Shaping an antibody Fv against a WXG100 protein from Acrocarpospora

The starting design is an antibody Fv that lies across the helices and an adjoining loop of its target, a WXG100 family type VII secretion protein from Acrocarpospora.

Target: MAETANPMHTALLDLRRRLRAELHVVEQALAKADQDMGGGLVWLGPEARRWRDDLGQRRTQIRRAADRLSIAIEDALAGQPSTVAESMADMYRRQMSGRL

Starting Fv: VH: DVQLQESGPSLVKPSQTLSLTCSVTGDSKSSNSLSWIRKFPGNRLEYMGFVDNSGSAFYNPSLKSRISITRDTSKNQYYLDLNSVTTEDTATYYCANKRLEYWGQGTLVTVSA VL: DIVLTQSPATLSVTPGNSVSLSCRASQSIMFFLHWYQQKSHESPRLLIKYASILESGIPSRFSGSGSGTDFTLSINSVETEDFGMYFCQQSYDDLTTFGGGTKLEIK

Folding the sequences together gives this model.
């Protein structure tokens, strides 16, 4: 019985790579925004402080969502072998083609 | 509940092959991956590699020329073979699932002439 | 290889006090950092996964924080059963690595 690369495992690895790249970009953009707002410099007025606090909350929410997605990918990877039988590979290819 | 238990010789001579078995018992999913980890004297831990539920393996590059990790699905057993051992391979050897969530009790293997 | 540096090597504490253990990675590992406890003659026990998620069955006096390269394990009100070795482990890279450990001992 021939074993072939598991398309689901390959797709999950690609998704992990993509997510990590996107999170890096987001983290850099948020760090730049914090730096542009004076990253520890004294801000004038209560409106500036309120905006800074809101930015912090949004950053935390985005990070939590990304963490949950990253963990879900790791869980899915742990459940997928690197190779499967051809019949299983064909099934996964159909699933990933969007045919529902 | 999943339980892991290592077994094999406690003493191996230099240049021989160290061979260990990890037996898996208890309630587990049919597609488990299994890792081997060792702890040297002085509390240094080293990840050795894993075998996935298809039988494919990943090895620590530092061991790649000497290591083999395999499985026998009919016996629910996993094997570690480490060739050409030296005294530097003296360690406590553990098996664990791939995510290192549950570990066996460990078995001390001494490599000595 | 990703190197994890734990500090201090030994930490002496009186039961009831709180402590923090440090793990620093040689490159960003995001939040893929896990903490283990190993008591004498026992196997490693997972405490914290993904930097801050408490493993089921672990007392709530344990907590973890950090991301990127700097991580902390905190034990609030240390109990006598908490003494032993603590290791960090990263799962960011295909090759998993461990820190050198911190020994928590009674003062």
């Amino acid at each position: 019985m021939a074993e072939t690369a598991n398309p689901m495992h390959t797709a999950l690895l690609d998704l992990r790579r993509r997510l990590r790249a996107e999170l890096h970009v987001v983290e850099q953009a948020l760090a730049k925004a914090d730096q542009d707002m004076g990253g520890g410099l004294v801000w004038l007025g209560p409106e500036a402080r309120r905006w800074r606090d809101d930015l912090g909350q949004r950053r935390t929410q985005i990070r939590r969502a990304a963490d949950r997605l990253s963990i879900a990918i790791e869980d899915a990877l742990a459940g997928q072998p690197s190779t499967v039988a051809e019949s299983m590979a064909d099934m996964y290819r159909r699933q990933m083609s969007g045919r529902l | 509940d999943v339980q892991l238990q290592e077994s094999g010789p406690s003493l191996v001579k230099p240049s021989q092959t160290l061979s260990l078995t990890c037996s898996v018992t208890g309630d587990s999913k049919s597609s488990n991956s299994l890792s081997w980890i060792r702890k040297f004297p002085g509390n240094r831990l080293e990840y050795m590699g894993f075998v996935d539920n298809s039988g494919s393996a990943f090895y620590n590059p530092s061991l790649k020329s000497r290591i083999s990790i395999t499985r026998d699905t009919s016996k629910n057993q996993y094997y570690l073979d480490l060739n050409s051992v030296t005294t530097e391979d003296t360690a406590t050897y553990y098996c664990a699932n791939k995510r290192l969530e549950y570990w066996g009790q460990g078995t001390l293997v001494t490599v000595s002439a | 290889d990703i190197v994890l540096t734990q500090s201090p090597a030994t930490l002496s504490v009186t039961p009831g006090n709180s402590v923090s253990l440090s793990c620093r990675a040689s490159q960003s590992i995001m939040f893929f950092l896990h903490w283990y406890q190993q008591k004498s003659h026992e196997s490693p026990r997972l405490l914290i996964k993904y930097a801050s998620i408490l493993e089921s069955g672990i007392p709530s006096r344990f907590s973890g924080s950090g991301s990127g390269t700097d991580f902390t394990l905190s034990i609030n009100s240390v109990e006598t059963e908490d003494f032993g070795m603590y290791f960090c482990q990263q799962s960011y890279d295909d090759l998993t690595t461990f820190g050198g450990g911190t020994k928590l001992e009674i003062k």

Every structure and outcome here is computed, so effects on binding are informed guesses rather than measurements. Binder residues carry H: or L: for the heavy or light chain, numbered sequentially along each, and target residues have no prefix.

The light chain covers the helices. L:F31 rests against D67, S70 and I71, L:F32 against E74, and L:Y50 against I71. L:M30 and L:Y92 meet R20, which also hydrogen-bonds to the L:Y92 backbone. In the heavy chain, H:R99 forms a salt bridge with D75 and touches A78, while CDR-H2 holds the stretch from P81 to T83. Each candidate is built on, and compared with, the incumbent, the best design up to that point.

1. For H:R99H/L:M30V/L:F31L, the predicted verdict is strongly detrimental. No reliable binding mode emerges. Histidine in CDR-H3 is shorter than arginine and mostly neutral, making it a poor partner for D75, and both CDR-L1 replacements shrink side chains that lay against the helices. The blame cannot be divided among them.

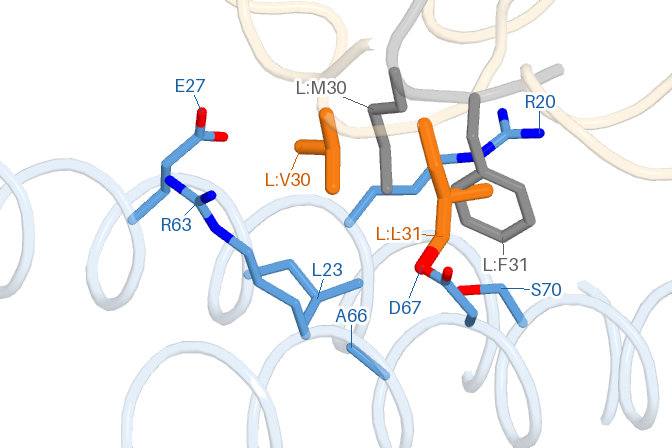
L:F31L and L:M30V near target R20, R63, D67 and S70, with old side chains gray, new ones orange and target residues blue. Dashes in these pictures mark polar contacts in a single prediction; the description keeps to bonds found in a majority of the models.

2. H:R99V/L:Y50I pushes predicted binding sharply downward. The model cannot place this Fv with any certainty. Valine has no charge to offer D75, and isoleucine in CDR-L2 removes the flat ring that covered I71. Either loss could matter.

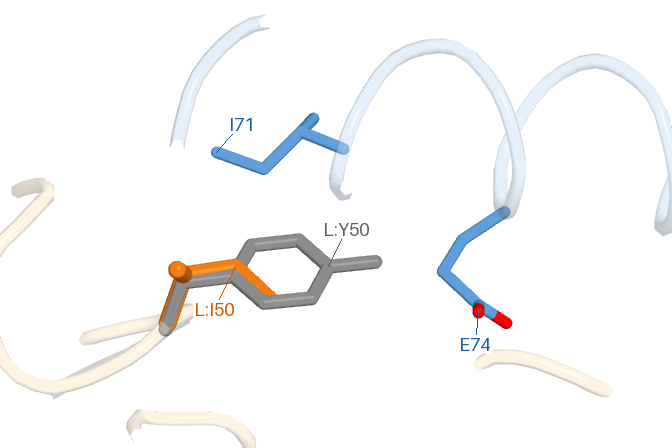
L:Y50I beside target I71 and E74, with the variant laid onto the earlier design's pose.

3. With H:S54V, the computed affinity falls steeply. The docking becomes uncertain here too. This CDR-H2 serine touches T83 and hydrogen-bonds to it, which valine's side chain cannot do. I infer that the starting loop depends on that bond.

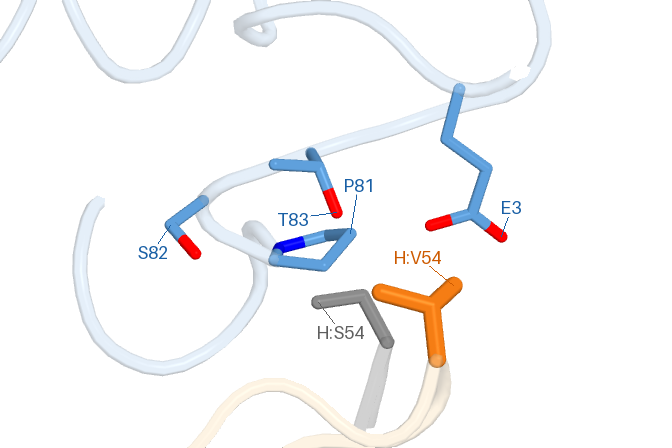
H:S54V among target E3, P81, S82 and T83.

4. H:S56Y/L:F31Y leaves modelled binding far below the incumbent's. There is no trustworthy complex to inspect. A large ring replaces the small CDR-H2 serine that bonded to S82, and the ring lying on D67, S70 and I71 gains a hydroxyl. Crowding at either site is plausible.

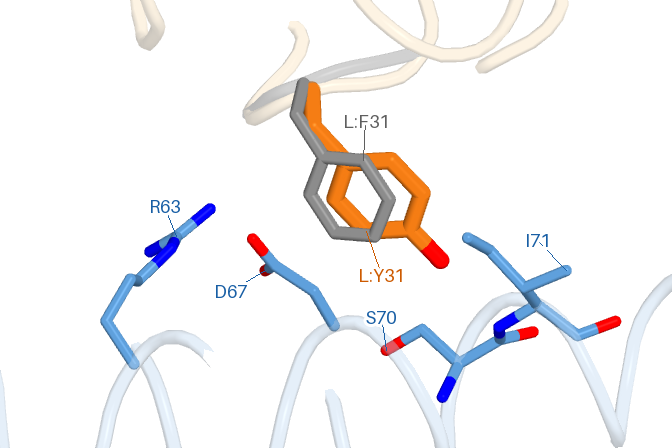
L:F31Y near target R63, D67, S70 and I71, superimposed on the earlier design's pose.

5. Carrying H:N53V/H:S56L/L:Y92E, the Fv is expected to bind much more loosely. Its position on the target is unresolved. H:N53 had leaned on P81, and leucine cannot reproduce the hydrogen bond from H:S56 to S82. Glutamate in CDR-L3 might complement R20, but it sacrifices the ring that lay against that arginine.

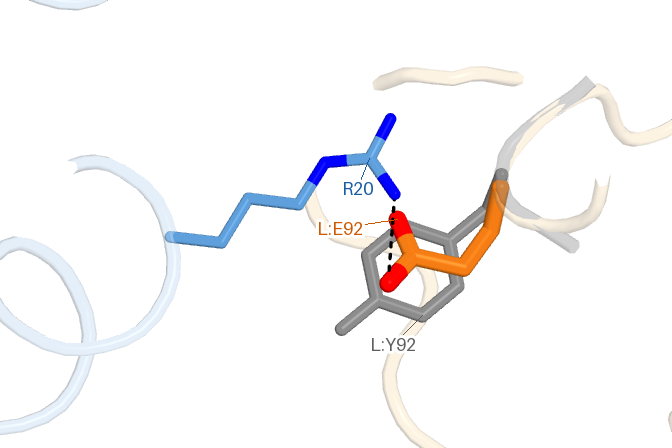
L:Y92E next to target R20.

6. H:S54F is predicted to make the Fv a far weaker binder. Again no dependable pose is found. Like valine, phenylalanine removes the hydroxyl that bonded to T83, and it adds considerable bulk. Two different hydrophobic residues thus suggest that T83 needs its polar partner in this setting.

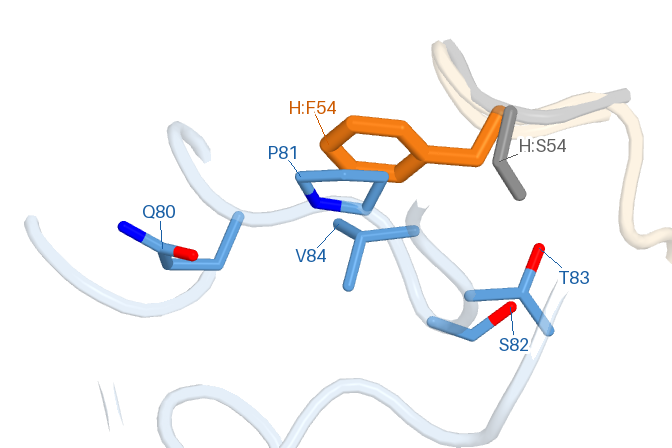
H:S54F beside target Q80 through V84, overlaid on the earlier design's pose.

7. The computed verdict on H:S56R/H:R99I/L:Y92F is severely detrimental. The complex is too uncertain to read. A long cation replaces the serine at S82, isoleucine forfeits the D75 salt bridge, and the ring beside R20 loses its hydroxyl. The last looks mildest chemically, though nothing here separates them.

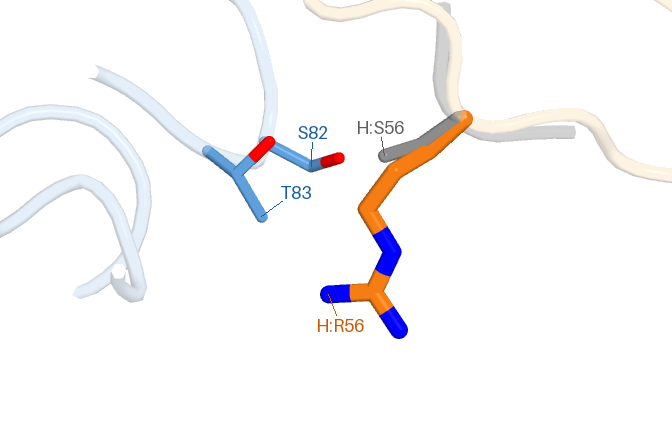
H:S56R near target S82 and T83.

8. L:F32Q moves predicted binding essentially nowhere. Glutamine keeps the contact with E74 and adds a hydrogen bond to R20, so this CDR-L1 position can reach both helices. Perhaps the new bond just offsets the lost aromatic surface. The starting design remains the incumbent.

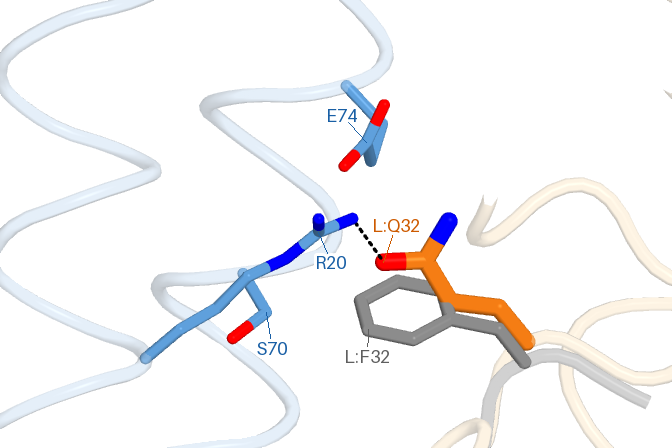
L:F32Q among target R20, S70 and E74.

9. With H:N32P/H:D52E/H:S56N, the predicted affinity rises. H:E52 keeps the aspartate's hydrogen bonds to the backbone and side chain of S82, but now rests against S82 instead of P81. H:N56 bonds to both S82 and T83, where serine reached only S82, while H:S54 gives up its bond and close contact with T83. The slightly longer polar side chains seem to suit this stretch, though they cannot be credited separately from position 32 in CDR-H1, which makes no steady contact before or after. All three replacements enter the new incumbent.

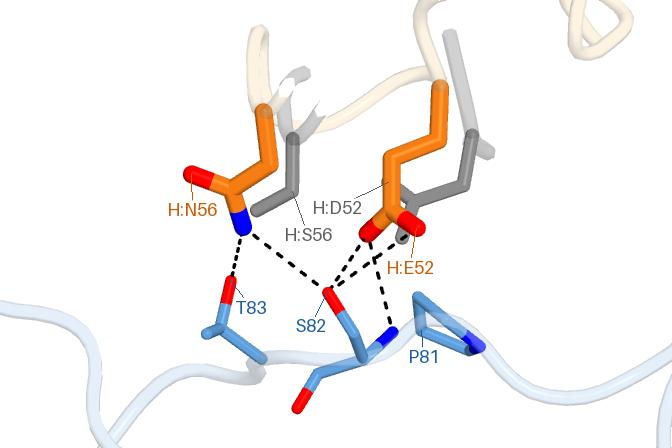
H:D52E and H:S56N alongside target P81, S82 and T83.

10. H:N56Q/H:R99H/L:I53Q takes modelled binding far below the incumbent's. No convincing arrangement is found. Glutamine may overshoot the bonds that H:N56 makes to S82 and T83, and histidine again removes the arginine facing D75. L:I53 in CDR-L2 only grazed I71, which makes it a less obvious suspect.

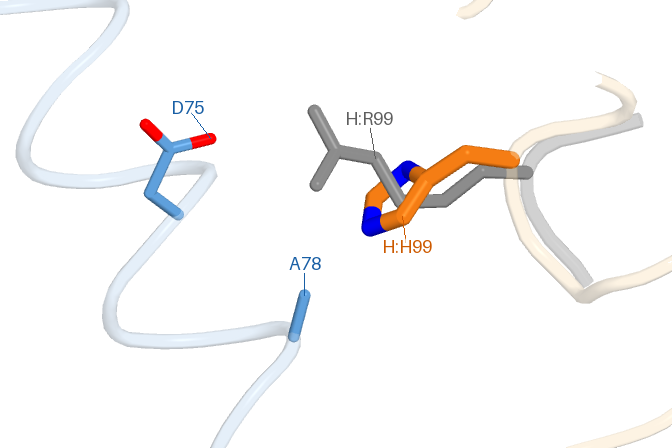
H:R99H near target D75 and A78.

11. With L:F31I, the Fv is expected to bind more tightly. Isoleucine stays against D67 and I71 and lets go of S70. A compact, branched side chain may fit this helix surface better, although the contacts alone do not explain the gain. Leucine and tyrosine appeared here only alongside other replacements, so they offer no clean comparison. L:I31 is carried forward.

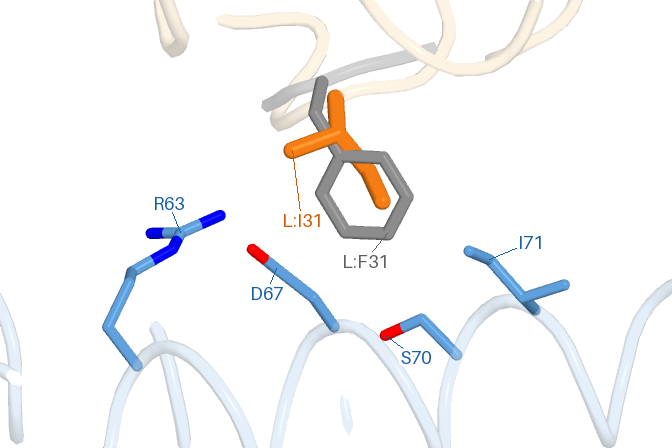
L:F31I against target R63, D67, S70 and I71.

12. L:Y92P is predicted to render the Fv a much weaker binder than the incumbent. Tyrosine lay against R20 and hydrogen-bonded to it through its backbone, whereas proline merely brushes R16 and R20. Losing the ring probably costs packing, and proline may also distort CDR-L3.

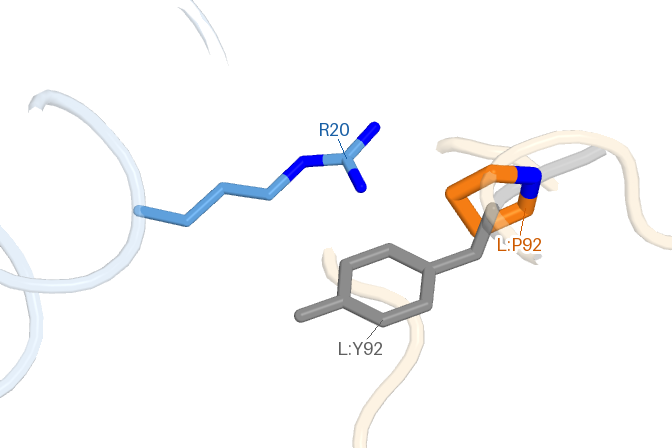
L:Y92P beside target R20.

13. L:T96P is computed to be of little consequence. Neither threonine nor proline makes a lasting target contact at this CDR-L3 position, which is presumably why proline is tolerated. The incumbent keeps its threonine.

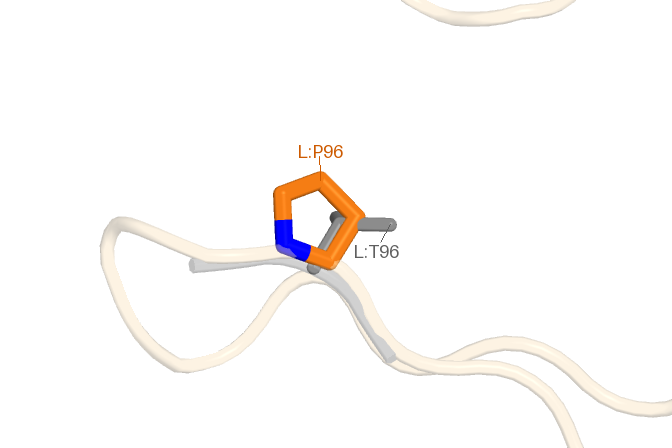
L:T96P, with no target residue close enough to be drawn.

14. L:Y50H/L:Y92D/L:D94W drives predicted binding steeply downward. Histidine still meets I71, with a smaller ring. L:D92 gains a salt bridge to R20 but loses the tyrosine's packing and backbone bond. L:D94 had skimmed R16, and tryptophan finds no steady partner. Whichever replacement is responsible, the new salt bridge does not rescue the combination.

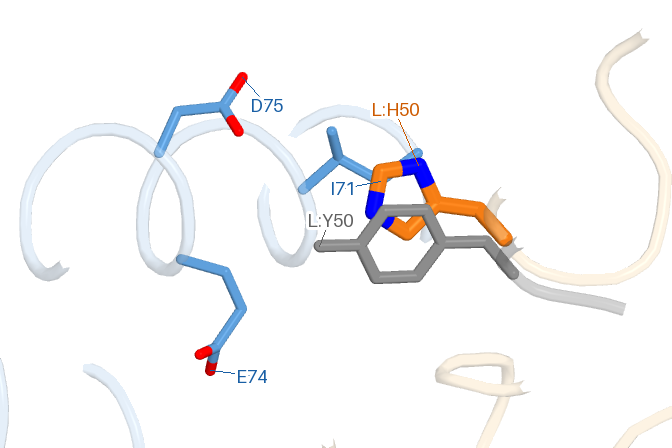
L:Y50H near target I71, E74 and D75.

15. With H:S54V/L:F32Y, the computed affinity rises. L:F32 rested against S70 and E74 in the incumbent. Tyrosine keeps both contacts, adds one with R20, and hydrogen-bonds to R20 and E74, combining a ring with the kind of polar reach glutamine showed. H:S54 had only slight contact with E3 and T83, and valine now settles against P81. That same replacement was very damaging in the starting design, and I suspect it is acceptable now because H:N56 has taken over the bond to T83. Both replacements are kept, though their shares of the gain are unknown.

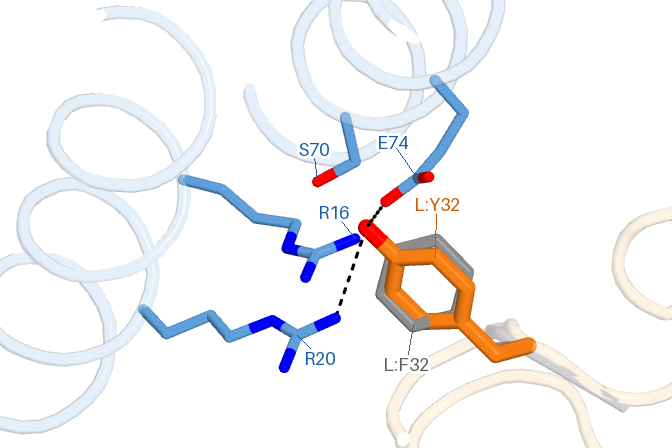
L:F32Y among target R16, R20, S70 and E74.

The best design overall carries H:N32P/H:D52E/H:S54V/H:S56N/L:F31I/L:F32Y. It is predicted to bind far better than the start, with a confidently modelled interface.

Final Fv: VH: DVQLQESGPSLVKPSQTLSLTCSVTGDSKSSPSLSWIRKFPGNRLEYMGFVENVGNAFYNPSLKSRISITRDTSKNQYYLDLNSVTTEDTATYYCANKRLEYWGQGTLVTVSA VL: DIVLTQSPATLSVTPGNSVSLSCRASQSIMIYLHWYQQKSHESPRLLIKYASILESGIPSRFSGSGSGTDFTLSINSVETEDFGMYFCQQSYDDLTTFGGGTKLEIK

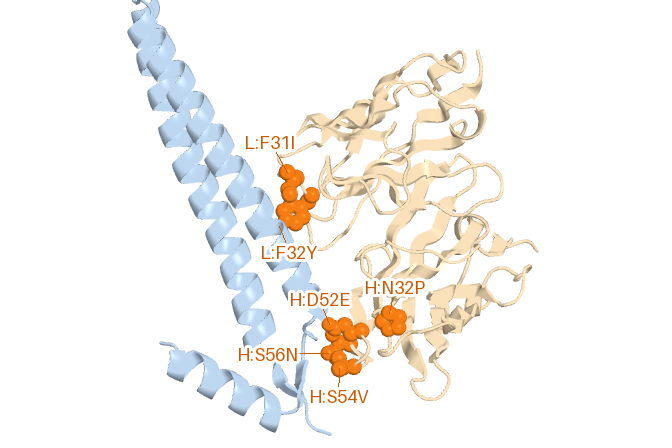
The whole final complex, with the target pale blue, the binder pale orange and side chains that differ from the start as orange spheres.

On the target's helices, the predictions favor a compact hydrophobic residue at L:31 against D67 and I71, and a tyrosine at L:32 that links R20 to E74. L:M30 and L:Y92 flank R20, L:Y50 covers I71 and E74, and framework L:S67 hydrogen-bonds to R63. Arginine at H:99 is worth keeping for D75. Every candidate lacking it is predicted to bind much worse, although each also had other replacements.

Along P81 to T83, the predictions favor hydrogen-bonding side chains: glutamate at H:52 for S82, and asparagine at H:56 for S82 and T83. With those in place, valine at H:54 can lie against P81. The predictions argue against stripping T83 of its polar partner and against proline at L:92. Less firmly, since these came only in combinations, they discourage larger residues at H:56, replacing L:Y50, and trading the L:Y92 ring for a negative charge.